The starting design is a 93-residue minibinder set against a DUF4974 domain-containing protein from an uncultured Duncaniella species.

Target sequence: MFENQPLRCIMRDLSRWYDFDYEFADSDIEEIIFLGSIPRYSDFTIAVSIIEKCSGLRISIRDGKVYIQRK

Starting binder: SGERFRAVLLEILEDFRKEVQSIRKKGGPDAAALEAQIFKNYKNIAEVQAEHLMPEKAAKRKIANFDKLLEAVDNGVSPKTVKKMVDKMMAQN

In silico complex, binder last:
Amino acid sequence: MFENQPLRCIMRDLSRWYDFDYEFADSDIEEIIFLGSIPRYSDFTIAVSIIEKCSGLRISIRDGKVYIQRK
Amino acid sequence: SGERFRAVLLEILEDFRKEVQSIRKKGGPDAAALEAQIFKNYKNIAEVQAEHLMPEKAAKRKIANFDKLLEAVDNGVSPKTVKKMVDKMMAQN
């Protein structure tokens, strides 16, 4: 499925599917468009790695919460 | 397993084909830039899948062929022919 949508929408959908909390470091990061498709049944680690590699952002996990920031 | 990665790679290539077709049908001044970006993104997607689904050494060999597969799809090579190219790549170890 194509996911040509803002990272805000992508992370919202992922958080519901994998049941995690997340936070963007900056509001302008939320509006970055992800072009491509993440299969719904991908492992959480795979989905995060895809977003990092395609967006050039850093995604880290602290105390069970996902943080999205610029490198 | 190799069969799992083959199936995922074929899915990735077909999704890429549909996106390229959509961009070309829509056209416009941004079409070339969008096509270049989705090429890069789908290459990254295939690489992540390879790295998670096979040993590092095998993944590096397969990754070397992703540009050729994406280029074939980009150039309108049929799904049947692309499937044969994937099968050849998977057989090379």

The binder's second helix makes most of the contact. Its Gln37, Ile38, Asn41 and Tyr42 meet a target loop at Leu35 and Gly36, while its Ile45, Val48 and His52 lie along the target helix carrying Ile46 and Ile50. Binder Asn44, Glu47 and Glu51 gather around target Lys53, and Glu19 reaches from the first helix to target Asn4. Every structure here, and every gain, loss or tie, is estimated by computation rather than measured. Each round mutates the incumbent, the best design so far, and is compared with it.

## Round 1: I23V

Ile23, in the binder's first helix, has no lasting contact with the target. What does shortening it with I23V do?

Predicted binding is about the same, and the starting design remains the incumbent. Val23 also stays clear of the target. Elsewhere, binder Val8 and Glu11 reach the target loop around Pro39, while binder Asn44 loses a hydrogen bond.

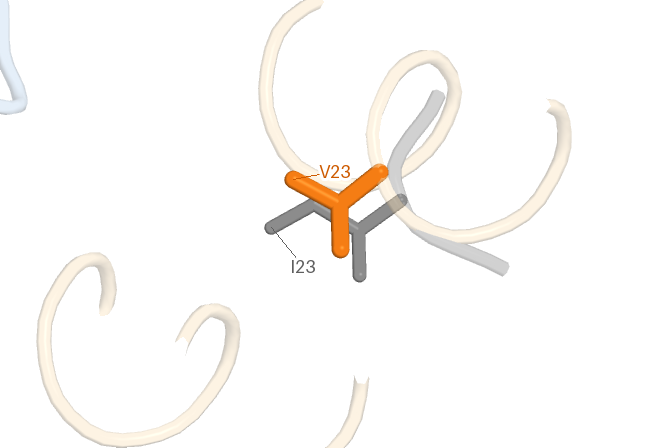
I23V is shown with the old side chain in gray and the new in orange; target residues, blue in the close-ups, are too distant to appear here. The close-ups each come from a single predicted structure, whose polar contacts are dashed; a bond that most other predictions lack is treated as absent in the text.

## Round 2: N41V

Binder Asn41 hydrogen-bonds to the backbone of target Leu35 and rests against target Cys54. How does the nonpolar substitution N41V fare?

The variant is expected to be a far weaker binder and cannot be placed reliably on the target. Valine has no side-chain amide, so losing the backbone hydrogen bond is a likely cause.

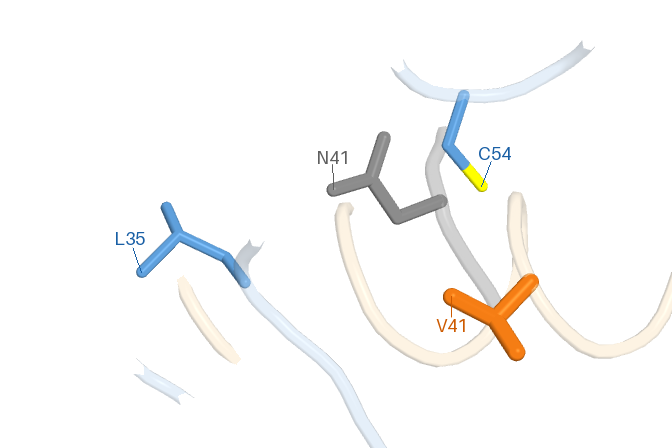
N41V is overlaid on the earlier design's pose, beside target Leu35 and Cys54.

## Round 3: E11Q, Y42H and I45L

Binder Glu11 grazes target Pro39, while Tyr42 and Ile45 lie against target Gly36 and Ile50, respectively. What follows from combining E11Q, Y42H and I45L?

The set is predicted to impair binding severely, leaving the bound arrangement uncertain. A smaller ring at 42 or different branching at 45 might spoil the fit, but no single mutation can be blamed.

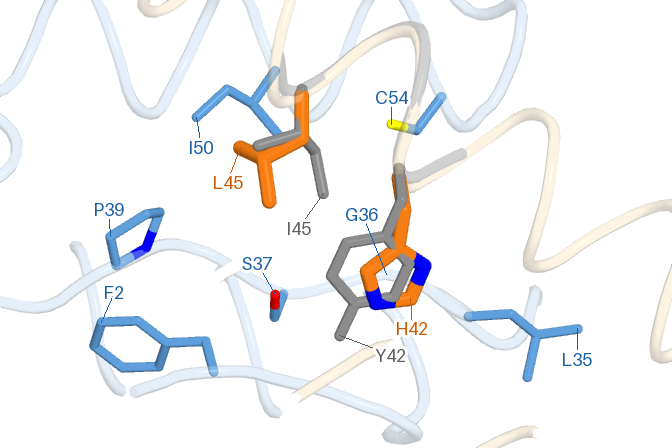
I45L and Y42H appear with target residues including Gly36, Ser37, Pro39 and Ile50.

## Round 4: N44Q, I45M and E47K

Binder Asn44 touches target Lys53 and hydrogen-bonds to its backbone, Glu47 forms a salt bridge with that lysine, and Ile45 meets target Ile50. What happens with N44Q, I45M and E47K?

The result is inferior by the score. Met45 touches target Ser37 and Ile50, but Gln44 meets Lys53 without the hydrogen bond, and the salt bridges from binder positions 47 and 51 disappear. Placing a positive charge near Lys53 plausibly contributes, though that mutation is not tested alone.

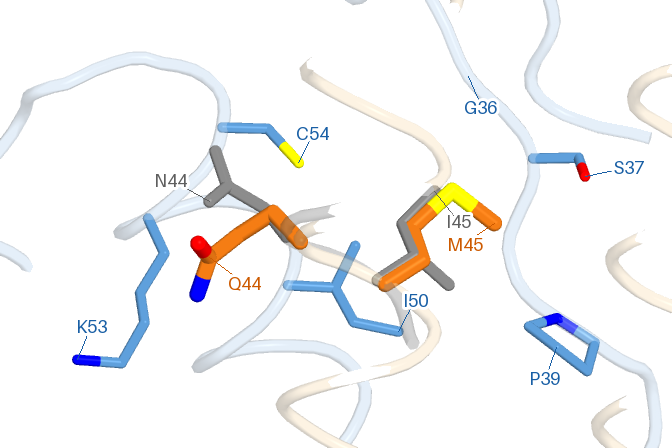
I45M and N44Q are drawn near target Ser37, Ile50, Lys53 and Cys54.

## Round 5: N41I

N41I puts a larger hydrophobic side chain where binder Asn41 meets the target's Leu35 backbone and Cys54. How does it compare with the incumbent?

It is expected to reduce affinity sharply, and no dependable complex emerges. Extra nonpolar surface apparently cannot replace the amide, probably because a covered backbone group still needs a polar partner.

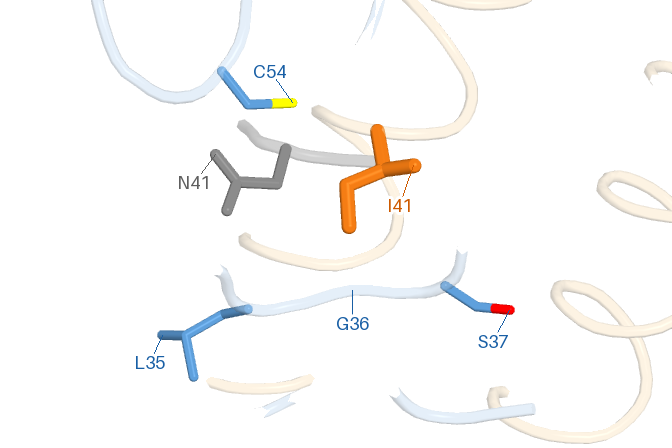
N41I is superimposed on the earlier design's pose, with target Leu35, Gly36, Ser37 and Cys54.

## Round 6: N44H, E47K and E51L

Binder Asn44, Glu47 and Glu51 all engage target Lys53, the glutamates through salt bridges. What is the effect of N44H, E47K and E51L?

This variant is expected to be a weaker binder, and its placement is unresolved. Replacing both acids, one with a positive residue, probably makes the patch less welcoming to Lys53, although the histidine may also matter.

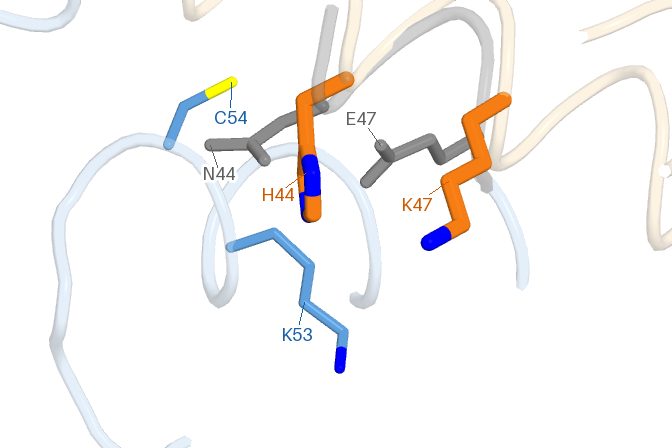
N44H and E47K are shown beside target Lys53 and Cys54.

## Round 7: N44V

Binder Asn44 hydrogen-bonds to the target backbone at Lys53. What does N44V do on its own?

The score is essentially level, so the incumbent stays. Val44 nestles against target Lys53 and Cys54, binder Asp15 gains a hydrogen bond to target Ser37, and binder Glu47 loses its salt bridge. The bond from position 44 seems replaceable, perhaps because the new contacts compensate.

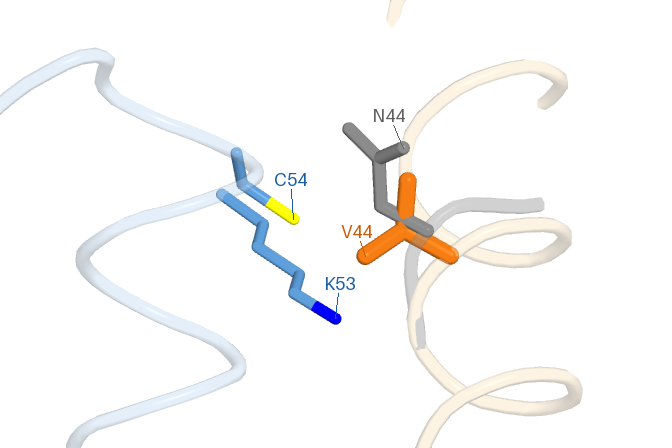
N44V appears next to target Lys53 and Cys54.

## Round 8: D15Y, N41V and N44Y

Binder Asp15 brushes target Met1 and Ser37, while Asn41 and Asn44 bond to the target backbone at Leu35 and Lys53. How do D15Y, N41V and N44Y fare together?

They are predicted to impair binding greatly, with no trustworthy structure to inspect. N41V causes a large drop alone and may be explanation enough, so little can be inferred about the tyrosines.

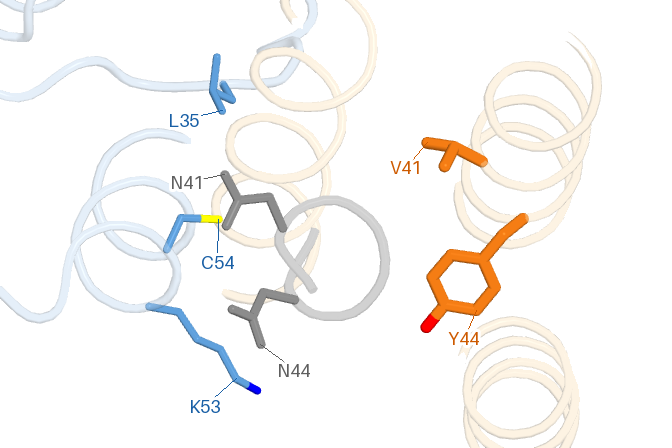
N44Y and N41V are overlaid on the earlier design's pose, with target Leu35, Lys53 and Cys54.

## Round 9: I38L

Ile38, in the binder's second helix, leans on target Leu35. What comes of I38L, which keeps the size but moves the branch point?

The mutation is expected to enhance affinity, and this design becomes the incumbent. Leu38 still meets Leu35. Binder Glu11 and Ile12 settle against target Pro39, and Glu11 bonds to the backbone of target Arg40, while binder Glu19 and Glu51 lose their links to target Asn4 and Lys53. Leucine suits helices well, and its shape may let the first helix seat more closely.

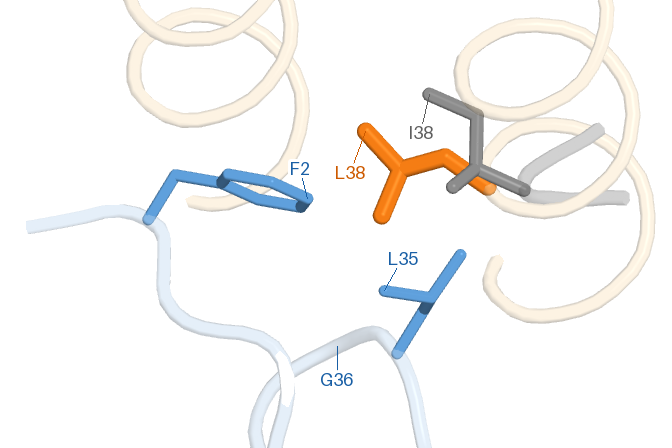
I38L is drawn with target Phe2, Leu35 and Gly36.

## Round 10: I23V, N41L and I45R

In this incumbent, binder Ile23 touches target Phe2, Asn41 retains its bond to target Leu35, and Ile45 contacts target Pro39 and Ile50. What do I23V, N41L and I45R bring?

The variant is far inferior by the score and has no convincing bound position. Likely causes are the missing amide at 41 and a charged arginine among nonpolar neighbors, but their effects cannot be separated.

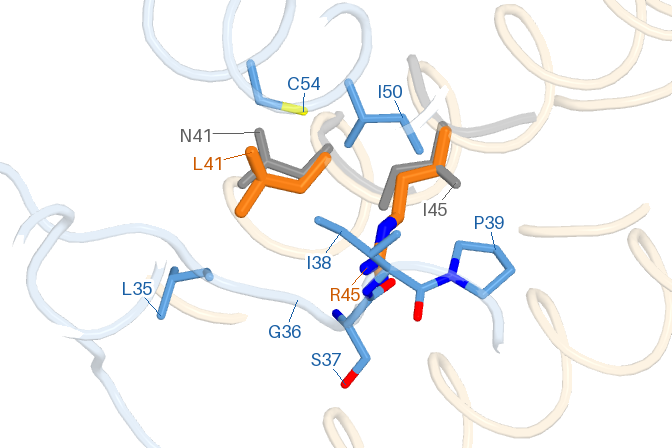
I45R and N41L are placed on the earlier design's pose, near target Leu35, Pro39, Ile50 and Cys54.

## Round 11: Q49S

Gln49, in the binder's second helix, hydrogen-bonds to target Ser42 and lies against target Ile46. How does trimming it with Q49S turn out?

It is predicted to improve binding, and Q49S joins I38L in the incumbent. Ser49 only skims target Pro39 and Ile46. Elsewhere some packing is lost, and binder Glu19 approaches the like-charged target Glu3. These contacts do not explain the gain.

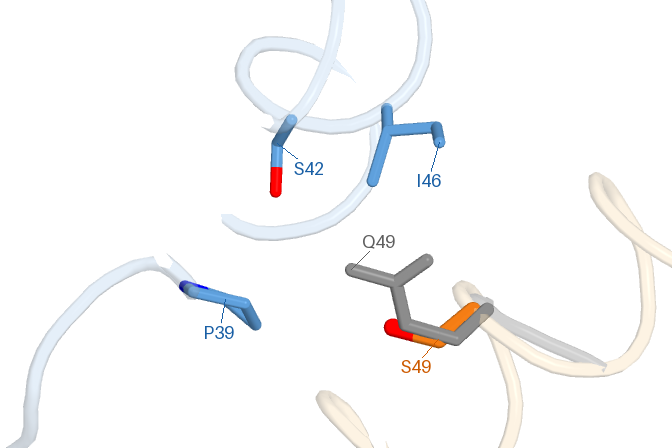
Q49S is shown among target Pro39, Ser42 and Ile46.

## Round 12: V8I

Val8, in the binder's first helix, sits against target Pro39. What does one more carbon, through V8I, do?

The mutation is expected to reduce affinity greatly. Yet Ile8 keeps Pro39 and adds target Tyr41, while binder His52 gains a hydrogen bond to target Ser49. Nothing in these contacts accounts for the drop, a reminder that touching more of the target need not help.

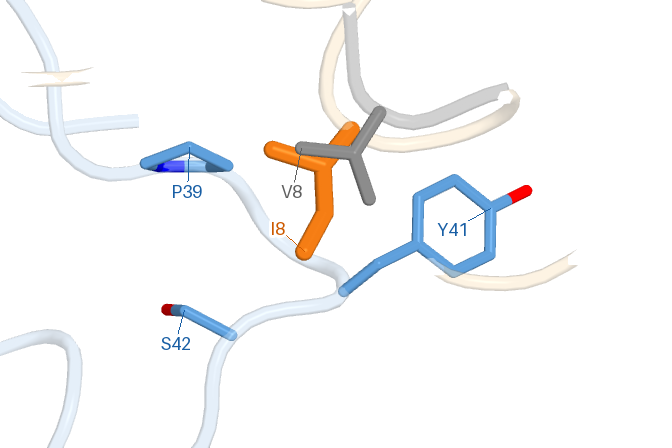
V8I appears with target Pro39, Tyr41 and Ser42.

## Round 13: R4Q, L38F and Y42A

Binder Arg4 just reaches target Tyr41, and Leu38 contacts target Leu35. Binder Tyr42 covers target Gly36 and hydrogen-bonds to the backbone and side chain of target Ser37. What results from R4Q, L38F and Y42A?

A far weaker binder is expected. Phe38 spans Leu35 and Gly36, but neither Gln4 nor Ala42 holds on to the target. Removing the tyrosine's ring and hydroxyl is a plausible cause, though the other mutations may share the blame.

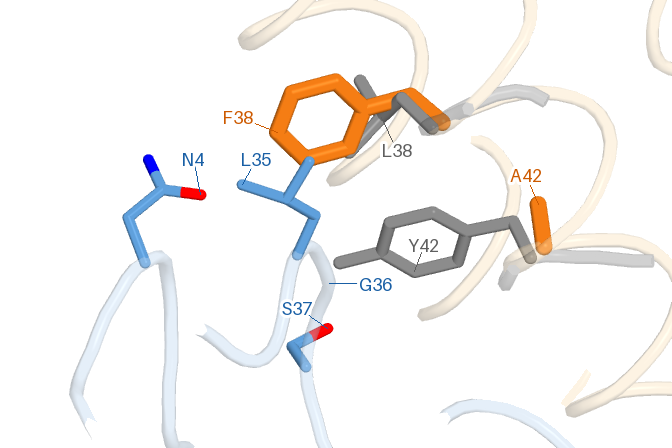
L38F and Y42A are drawn with target Asn4, Leu35, Gly36 and Ser37.

## Round 14: V8I, D15N and I45M

Binder Val8 touches target Pro39, Asp15 hydrogen-bonds to target Ser37, and Ile45 meets target Pro39 and Ile50. Where does the combination of V8I, D15N and I45M land?

It is superior by the score, and all three mutations enter the incumbent. Met45 reaches target Phe34, Gly36, Ser37 and Ile50, Ile8 spans target Pro39 and Tyr41, and Asn15 only brushes Ser37. Binder Glu11 and His52 gain hydrogen bonds to the target's Tyr41 backbone and Ser49, respectively.

Flexible methionine may fill the space between the target's loop and helix. Still, V8I and I45M have each appeared in a losing variant, so the credit belongs to the combination.

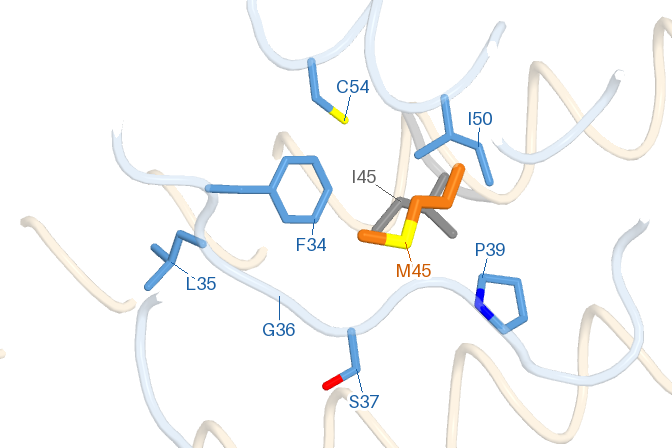
I45M is shown with target residues including Phe34, Gly36, Ser37 and Ile50.

## Round 15: G2A, A7L and E19D

In the binder's first helix, Gly2 has no regular partner, Ala7 grazes target Tyr41, and Glu19 touches target Phe2 while bonding to target Ser37. What do G2A, A7L and E19D change?

Expected affinity is about unchanged, and the incumbent is kept. Ala2 stays free, Leu7 remains marginal, and Asp19 keeps Phe2 but loses the hydrogen bond. These positions seem fairly tolerant, unless opposing effects cancel.

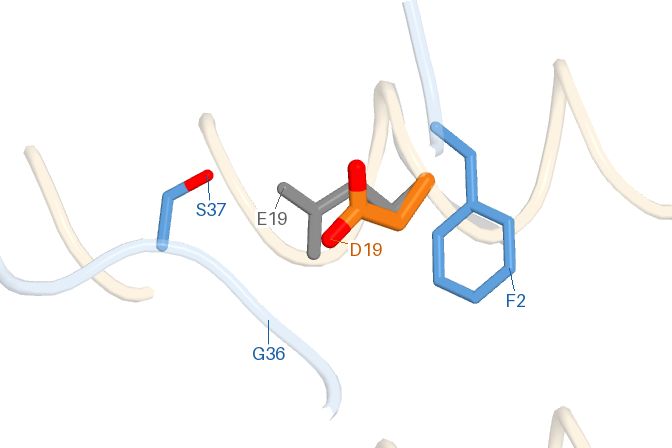
E19D appears beside target Phe2, Gly36 and Ser37.

## Round 16: Y42L

Binder Tyr42 lies over target Gly36 and bonds to the backbone of target Ser37. How does Y42L fare?

It is predicted to impair binding and is not kept. Leu42 makes only glancing contact with both residues, and the hydrogen bond is gone. Glycine leaves the backbone exposed, which probably suits a broad, flat ring with a hydroxyl at its tip.

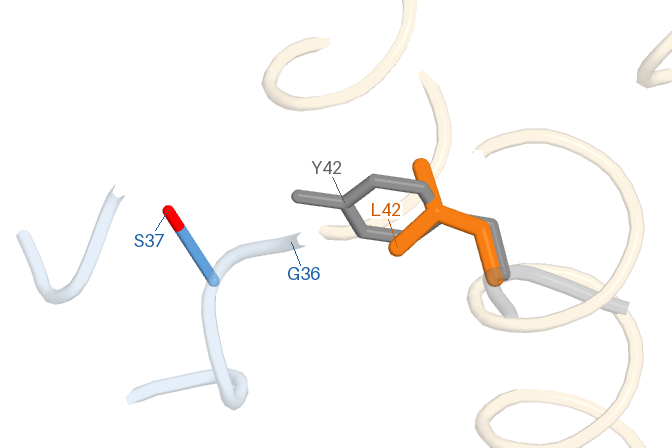
Y42L is drawn next to target Gly36 and Ser37.

## The final design and what the target wants

The best design overall comes from round 14 and carries V8I, D15N, I38L, I45M and Q49S. It is expected to be a far stronger binder than the starting design, and its interface is modelled with confidence.

Final binder: SGERFRAILLEILENFRKEVQSIRKKGGPDAAALEAQLFKNYKNMAEVSAEHLMPEKAAKRKIANFDKLLEAVDNGVSPKTVKKMVDKMMAQN

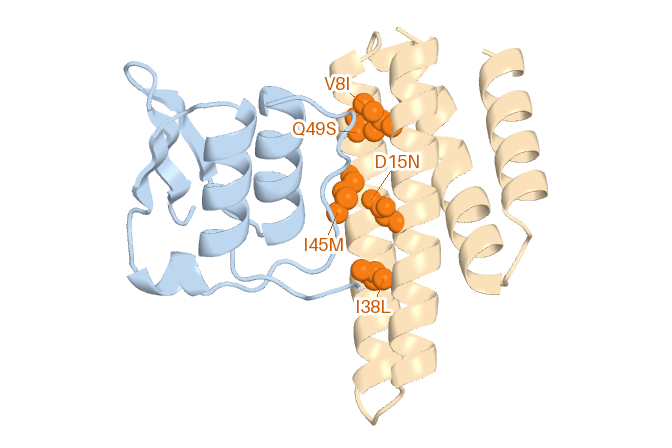
The whole final complex shows the target in pale blue and the binder in pale orange, with side chains that differ from the start as orange spheres.

The predictions favor a binder that pairs with the backbone of the target loop from Leu35 to Ser37. That calls for asparagine at binder position 41 and tyrosine at 42, with leucine at 38 against target Leu35. Next door, the binder's nonpolar Met45 and Val48 cover target Ile50, His52 meets target Ile46 and Ser49, and serine is preferred to glutamine at binder position 49.

On the binder's first helix, Ile8 and Ile12 give target Pro39 a hydrophobic surface, while Glu11 bonds to the target backbone at Arg40 and Tyr41. The support for binder Ile8, Asn15 and Met45 applies only to the three together. Near target Lys53, binder position 44 accepts asparagine or valine, and glutamate at 47 supplies a complementary charge.

The predictions argue most directly against aliphatic replacements at binder position 41, leucine at 42 and V8I alone. Lysine at 47, arginine at 45, and histidine or alanine at 42 also look unfavorable, though each is seen only alongside other mutations.